How does a small helical protein grip a surface where greasy side chains lie among charged ones? On this face of pyridoxamine 5'-phosphate oxidase from Pseudomonadota, leucines and tryptophans sit beside arginines and a glutamate, so a binder must cover nonpolar groups without stranding polar ones.

The target sequence is MKDSAHQLPLLSGSAFSVSQAEDYLRDSVIPLRLACNDRGGFPLVAAHWYYYDQGYLWCVLHGESRVAQRLAEDGRCAFEIAGDKPPYLGVRGQGDAALLEGQAGPLLEKLLDRYLGRRDTRLGQWLLGRKDQELVLRIQPRWVTTWDYRQRMAG

The starting 86-residue minibinder is QEEISQEKLEKVVEFVKDLAEDPKYQSIFEDYAKSPEEKAEFVFLVVELAAGDAFKPEKKYLKEKMKEFFENGGTNLEDLAKYLKQ

Predicted structure:
Amino acid sequence: MKDSAHQLPLLSGSAFSVSQAEDYLRDSVIPLRLACNDRGGFPLVAAHWYYYDQGYLWCVLHGESRVAQRLAEDGRCAFEIAGDKPPYLGVRGQGDAALLEGQAGPLLEKLLDRYLGRRDTRLGQWLLGRKDQELVLRIQPRWVTTWDYRQRMAG
Amino acid sequence: QEEISQEKLEKVVEFVKDLAEDPKYQSIFEDYAKSPEEKAEFVFLVVELAAGDAFKPEKKYLKEKMKEFFENGGTNLEDLAKYLKQ
Repeated sequence: MKDSAHQLPLLSGSAFSVSQAEDYLRDSVIPLRLACNDRGGFPLVAAHWYYYDQGYLWCVLHGESRVAQRLAEDGRCAFEIAGDKPPYLGVRGQGDAALLEGQAGPLLEKLLDRYLGRRDTRLGQWLLGRKDQELVLRIQPRWVTTWDYRQRMAG
Repeated sequence: QEEISQEKLEKVVEFVKDLAEDPKYQSIFEDYAKSPEEKAEFVFLVVELAAGDAFKPEKKYLKEKMKEFFENGGTNLEDLAKYLKQ
């Protein structure tokens, strides 16, 4: 791709280079933790499978979920992709979410291959049979930072 | 309705415990499985993904037992593992 407008907006001082951050996002099968603004000024946090492509983070959401309802009203969000075991490293940022109708099926197929290794299982078929209740979530990062405690914890 | 051997039951319990600790399955469980029947279906499908057809003969027994847990107010997968041992 020649268009750099969709490159990951990595903050200076980040533990990873842009290339390393993109590799982490492409290779990781850790669910994205998404935070959005709920009513009354409290945050709402939920985990979702994600797919990184062309500078965007892509998820599938149930259209009736509270997260989908809140993001439809206020697309500002935060996200984190990080493991829960040592050594600790990860990616986090803030971005703008958009909810898109259509295309949930193809995205769910990619997510099944990514998180389960294949889509042609009975579980995969069961999940795909429910895709008409799903919306595509696109997150455009405004900024991203990374941390890598492997250097601090080495030795 | 075929019951399950102690050996197979222990393996199913191990898979349910692994499921309870895996964030990728927890996130889709919460999103996709709402009713007790859907929750039981999901858990069995994940066991099947891990174990293939090893538990096919016990499918009806296991799903009914899991559904019973969720119908009676069960909510988390660690407690499901305990319930299956009963």

All structures and binding outcomes here come from computation, and none has been measured. Each variant is made from the working design, the best so far, and compared with it. Swaps are always in the binder.

What happens with S to M at position 27 and L to E at position 45? The pair is predicted to be strongly deleterious, with no reliable binding pose. Binder S27 lay against target A47, and binder L45 against target R122, L123 and W126. Methionine may crowd its site, or glutamate may suit a largely nonpolar patch poorly, but the effects cannot be separated. Neither is kept.

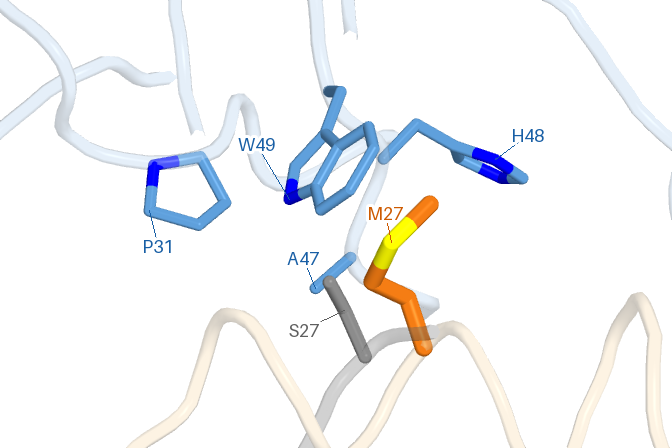
S to M at position 27 near target P31, A47, H48 and W49, with the old side chain gray, the new one orange and the target's residues blue. The close-ups each come from a single predicted structure, whose polar contacts are dashed; only those that persist from model to model count as bonds in the text.

How does K to H at position 24 fare? The modelled interaction gets weaker. Binder K24 made a backbone hydrogen bond to target W49 and touched Y115 and L116, whereas histidine rests against P31 and W49. Binder S27 gains a hydrogen bond to the target's A47 backbone, but binder P23 leaves target P31. The shorter ring probably cannot match lysine's reach, and K24 stays.

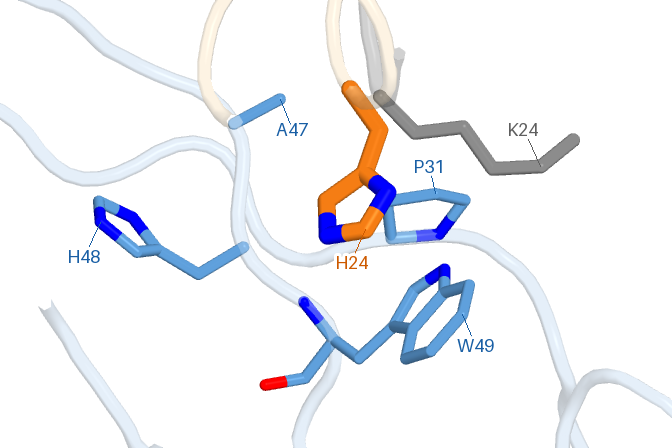
K to H at position 24 near target P31, A47, H48 and W49, with the old binder laid onto the new pose.

What about E to F at position 41? The swap is predicted to be highly deleterious, and the model cannot place the binder with confidence. Binder E41, in helix 3, lay against target W126. An aromatic partner for tryptophan sounds reasonable, and that one contact does not explain the result. Glutamate is retained.

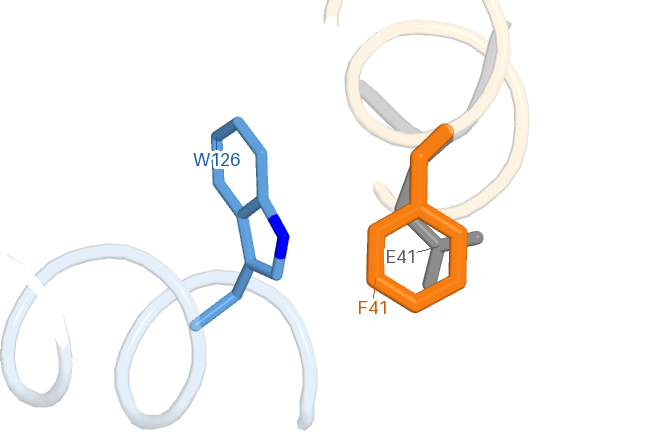
E to F at position 41 beside target W126, with the variant laid onto the earlier pose.

What follows from I to G at position 28 with L to R at position 49? The modelled interaction gets much weaker, leaving no dependable pose. Binder I28 touched target W49, and binder L49 touched target T121. Glycine removes a nonpolar side chain and can loosen a helix, while arginine brings positive charge near target R122. Either could be responsible, and both are dropped.

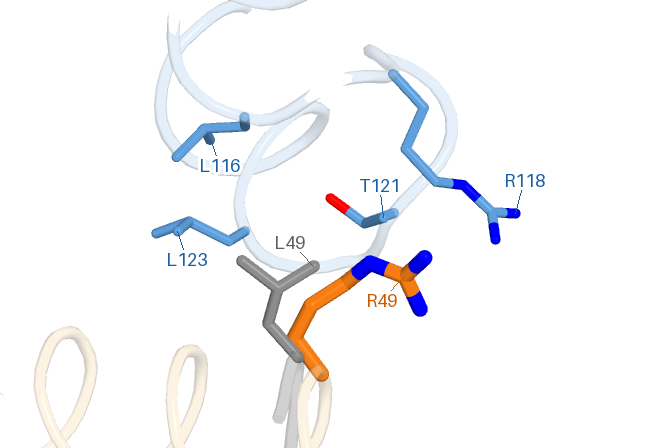
L to R at position 49 near target L116, R118, T121 and L123, with the variant laid onto the earlier pose.

What does L to I at position 45 do? It is predicted to be severely deleterious, and no convincing complex forms. Binder L45 fitted against target R122, L123 and W126. Isoleucine is equally greasy but branches closer to the backbone, which suggests that shape matters here as well as hydrophobicity. Leucine remains.

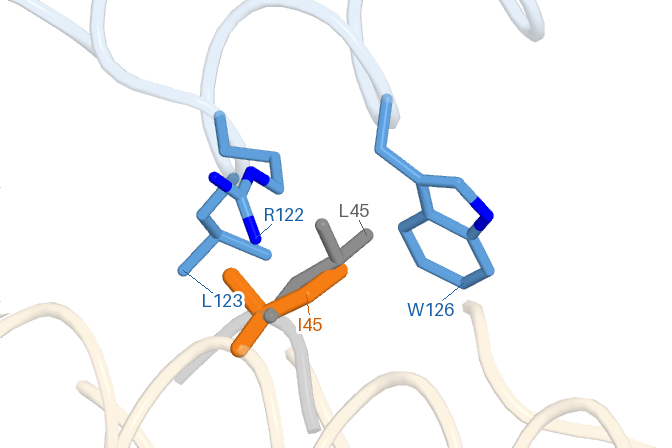
L to I at position 45 among target R122, L123 and W126.

How does the design respond to L to D at position 49? This swap is predicted to be beneficial. Leucine touched only target T121. Aspartate keeps that contact, adds R122 and hydrogen bonds to the backbone of R122 and L123. These residues begin a target helix, where free backbone NH groups welcome a short, negative side chain, so the gain plausibly comes from capping that helix. Binder Y25 also reaches target L123, though binder Y32 loses its hydrogen bond to target E134. This variant becomes the working design.

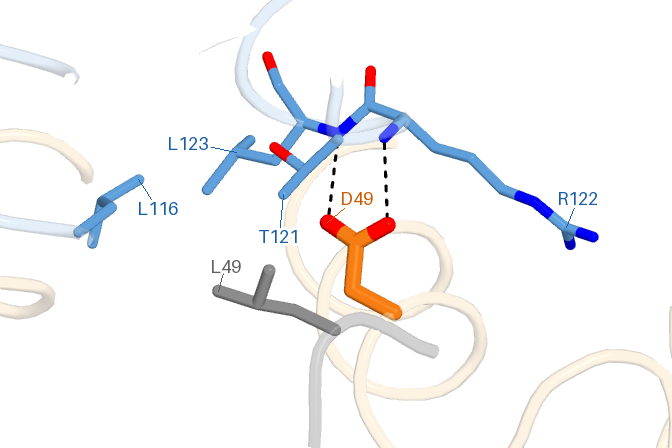
L to D at position 49 near target L116, T121, R122 and L123.

What comes of S to A at position 27 with A to L at position 33? Together they are predicted to be neutral. Binder A27 touches target P31 and H48 as well as A47, and binder L33 reaches target W126 from a loop that made no steady contact at that position. Binder Y32 trades its backbone hydrogen bond with target R130 for packing there and regains its bond to E134. The added contacts bring no net advantage, so the working design is unchanged.

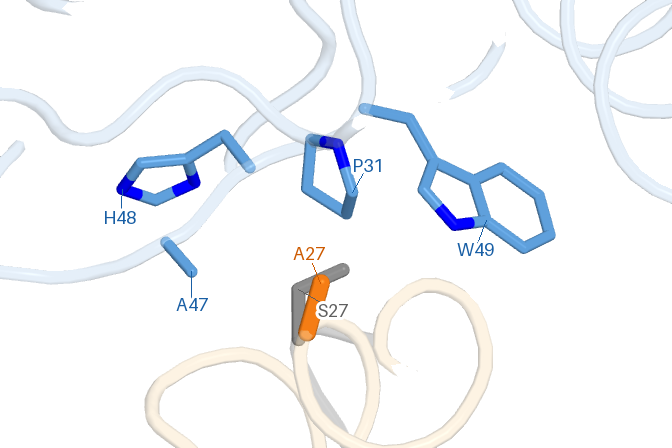
S to A at position 27 near target P31, A47, H48 and W49.

What is the effect of K to A at position 24? The modelled interaction weakens. Alanine preserves the backbone hydrogen bond to target W49 and nestles against that residue, but loses Y115. Histidine also lost Y115, so lysine's long side chain seems valuable for reaching the ring. K24 is kept.

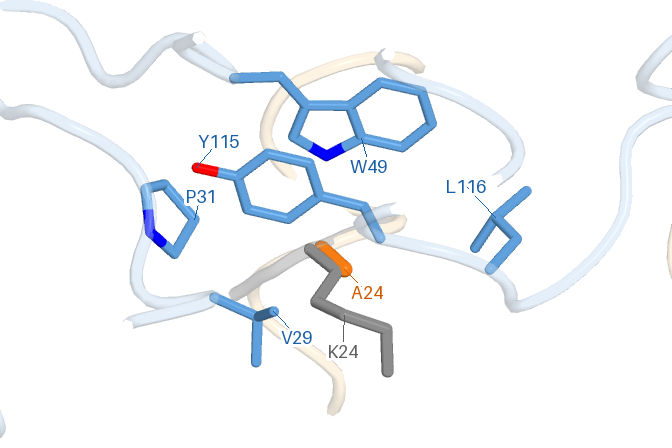
K to A at position 24 near target V29, P31, W49, Y115 and L116.

How do E to D at position 48 and D to N at position 53 fare together? They are predicted to be strongly deleterious. Both original residues formed salt bridges with target R122. The shorter D48 keeps its bridge but no longer lies along the arginine, and uncharged N53 offers only a hydrogen bond. Binder D49 gains a bridge to R122 and binder V46 meets target L123, apparently without compensating. Reach, charge or both may matter, and the pair is discarded.

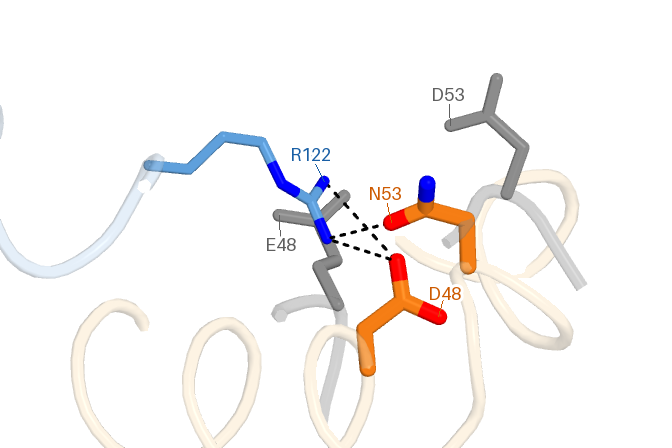
E to D at position 48 and D to N at position 53 around target R122.

What about E to H at position 38 with F to Y at position 42? The modelled interaction becomes far weaker. Binder H38 still touches target W126, but a hydrogen bond replaces the salt bridge to R130. Binder Y42, like phenylalanine, contacts target L123 and W126, while bringing a hydroxyl to a greasy patch. The lost charge pair or the added polarity could be costly, and neither swap is adopted.

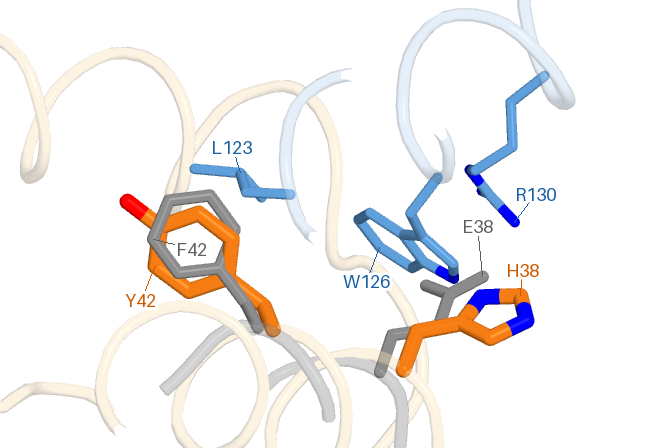
E to H at position 38 and F to Y at position 42 near target L123, W126 and R130.

What results from S to A at position 27 with Y to Q at position 32? The combination is predicted to be beneficial. Alanine again extends contact from target A47 to P31 and H48. Glutamine keeps tyrosine's contact with target L127 and backbone hydrogen bond to R130, and hydrogen bonds to E134 instead of merely leaning on it. Binder I28 now reaches target L127, although binder D31 comes near the like charge of E134. A slimmer polar residue may let helix 2 settle closer, but neither swap can take sole credit. Both enter the working design.

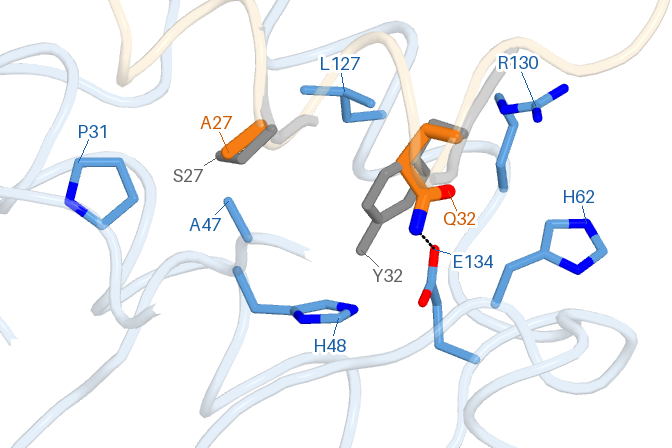
Y to Q at position 32 and S to A at position 27 near target P31, A47, H48, H62, L127, R130 and E134.

What happens with L to N at position 45 and D to G at position 53? The predicted effect is severely deleterious, with no trustworthy pose. Asparagine puts a polar amide where leucine met target R122, L123 and W126, and glycine removes a salt bridge to R122. Either loss might be enough, and the variant is set aside.

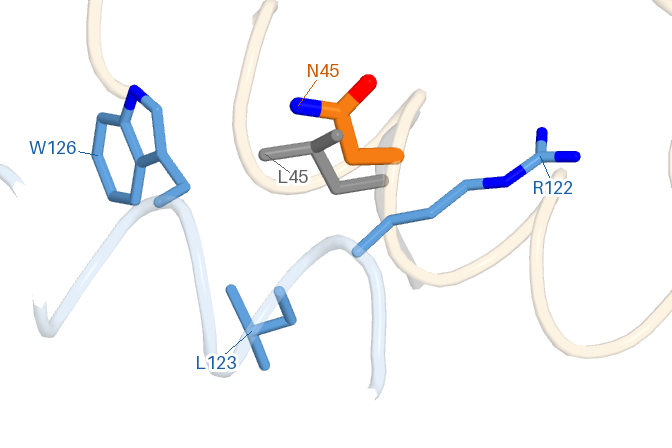
L to N at position 45 near target R122, L123 and W126, with the variant laid onto the earlier pose.

How does A to L at position 33 do alone? The modelled interaction gets weaker. Leucine reaches target W126, which alanine did not, but binder E38 loses contact with that tryptophan and binder Q32 with target L127. The new bulk appears to displace useful neighbours. It may also have masked a benefit from A27 in the earlier neutral pair, though the background differed. A33 stays.

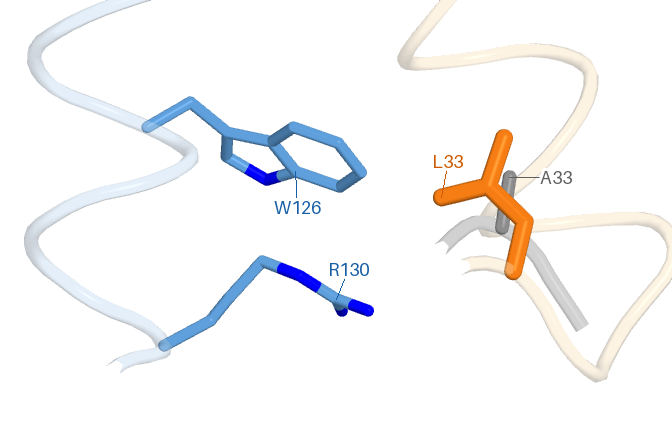
A to L at position 33 near target W126 and R130.

And L to N at position 45 by itself? It is predicted to be highly deleterious, again without a credible complex. This swap therefore suffices even with binder D53 intact. Every replacement tried here is consistent with a need for leucine's shape and nonpolar surface against target R122, L123 and W126, and L45 is retained.

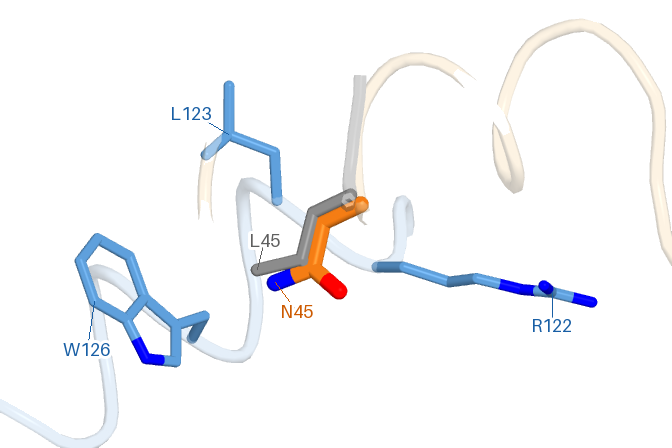
L to N at position 45 beside target R122, L123 and W126, with the variant laid onto the earlier pose.

What does K to R at position 34 change? The swap is predicted to be neutral. Lysine, in a binder loop, touched target H62. Arginine does too, and also meets E64 and hydrogen bonds to its backbone. Such contacts may be worth little at an interface edge, where water competes. Lysine is kept.

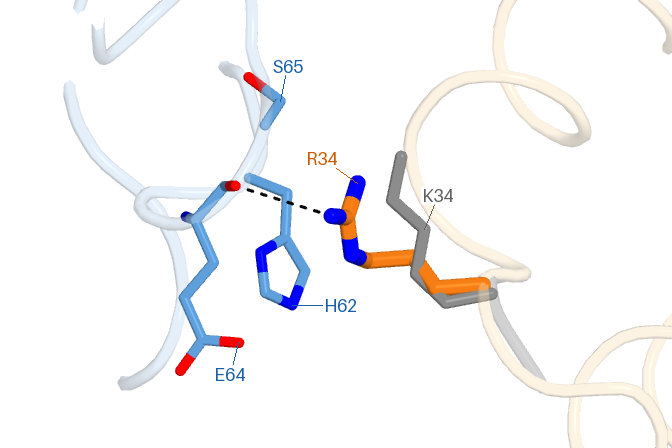
K to R at position 34 near target H62, E64 and S65.

The best design overall carries S to A at position 27, Y to Q at position 32 and L to D at position 49. Its interface is modelled with confidence, and its predicted binding is far better than the start's.

Its sequence is QEEISQEKLEKVVEFVKDLAEDPKYQAIFEDQAKSPEEKAEFVFLVVEDAAGDAFKPEKKYLKEKMKEFFENGGTNLEDLAKYLKQ

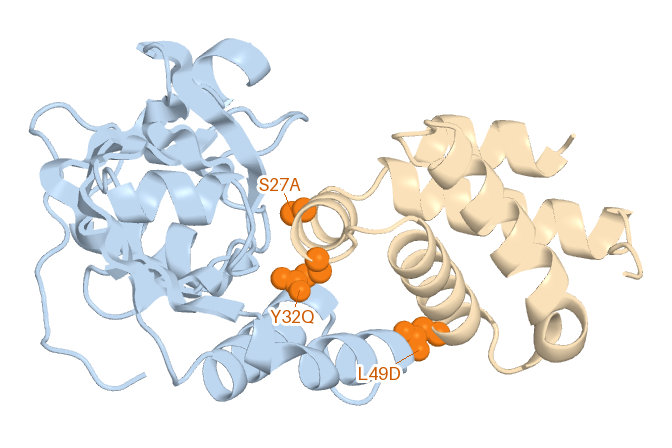
The whole final complex, with the target pale blue, the binder pale orange and side chains that differ from the start as orange spheres.

On binder helix 3, the predictions favor leucine at 45 against target R122, L123 and W126, with E41 beside W126 and a short acid at 49 to meet the backbone of R122 and L123. They also favor keeping F42 on the greasy patch, E38 paired with target R130, and E48 and D53 paired with R122, although these were changed only in pairs. On helix 2, they favor a long lysine at 24 reaching target Y115, I28 retained against W49 and L127, and the combination of a small alanine at 27 with a hydrogen-bonding glutamine at 32 facing E134. They argue against polar or beta-branched residues at 45, phenylalanine at 41, shorter side chains at 24, and added bulk at 33.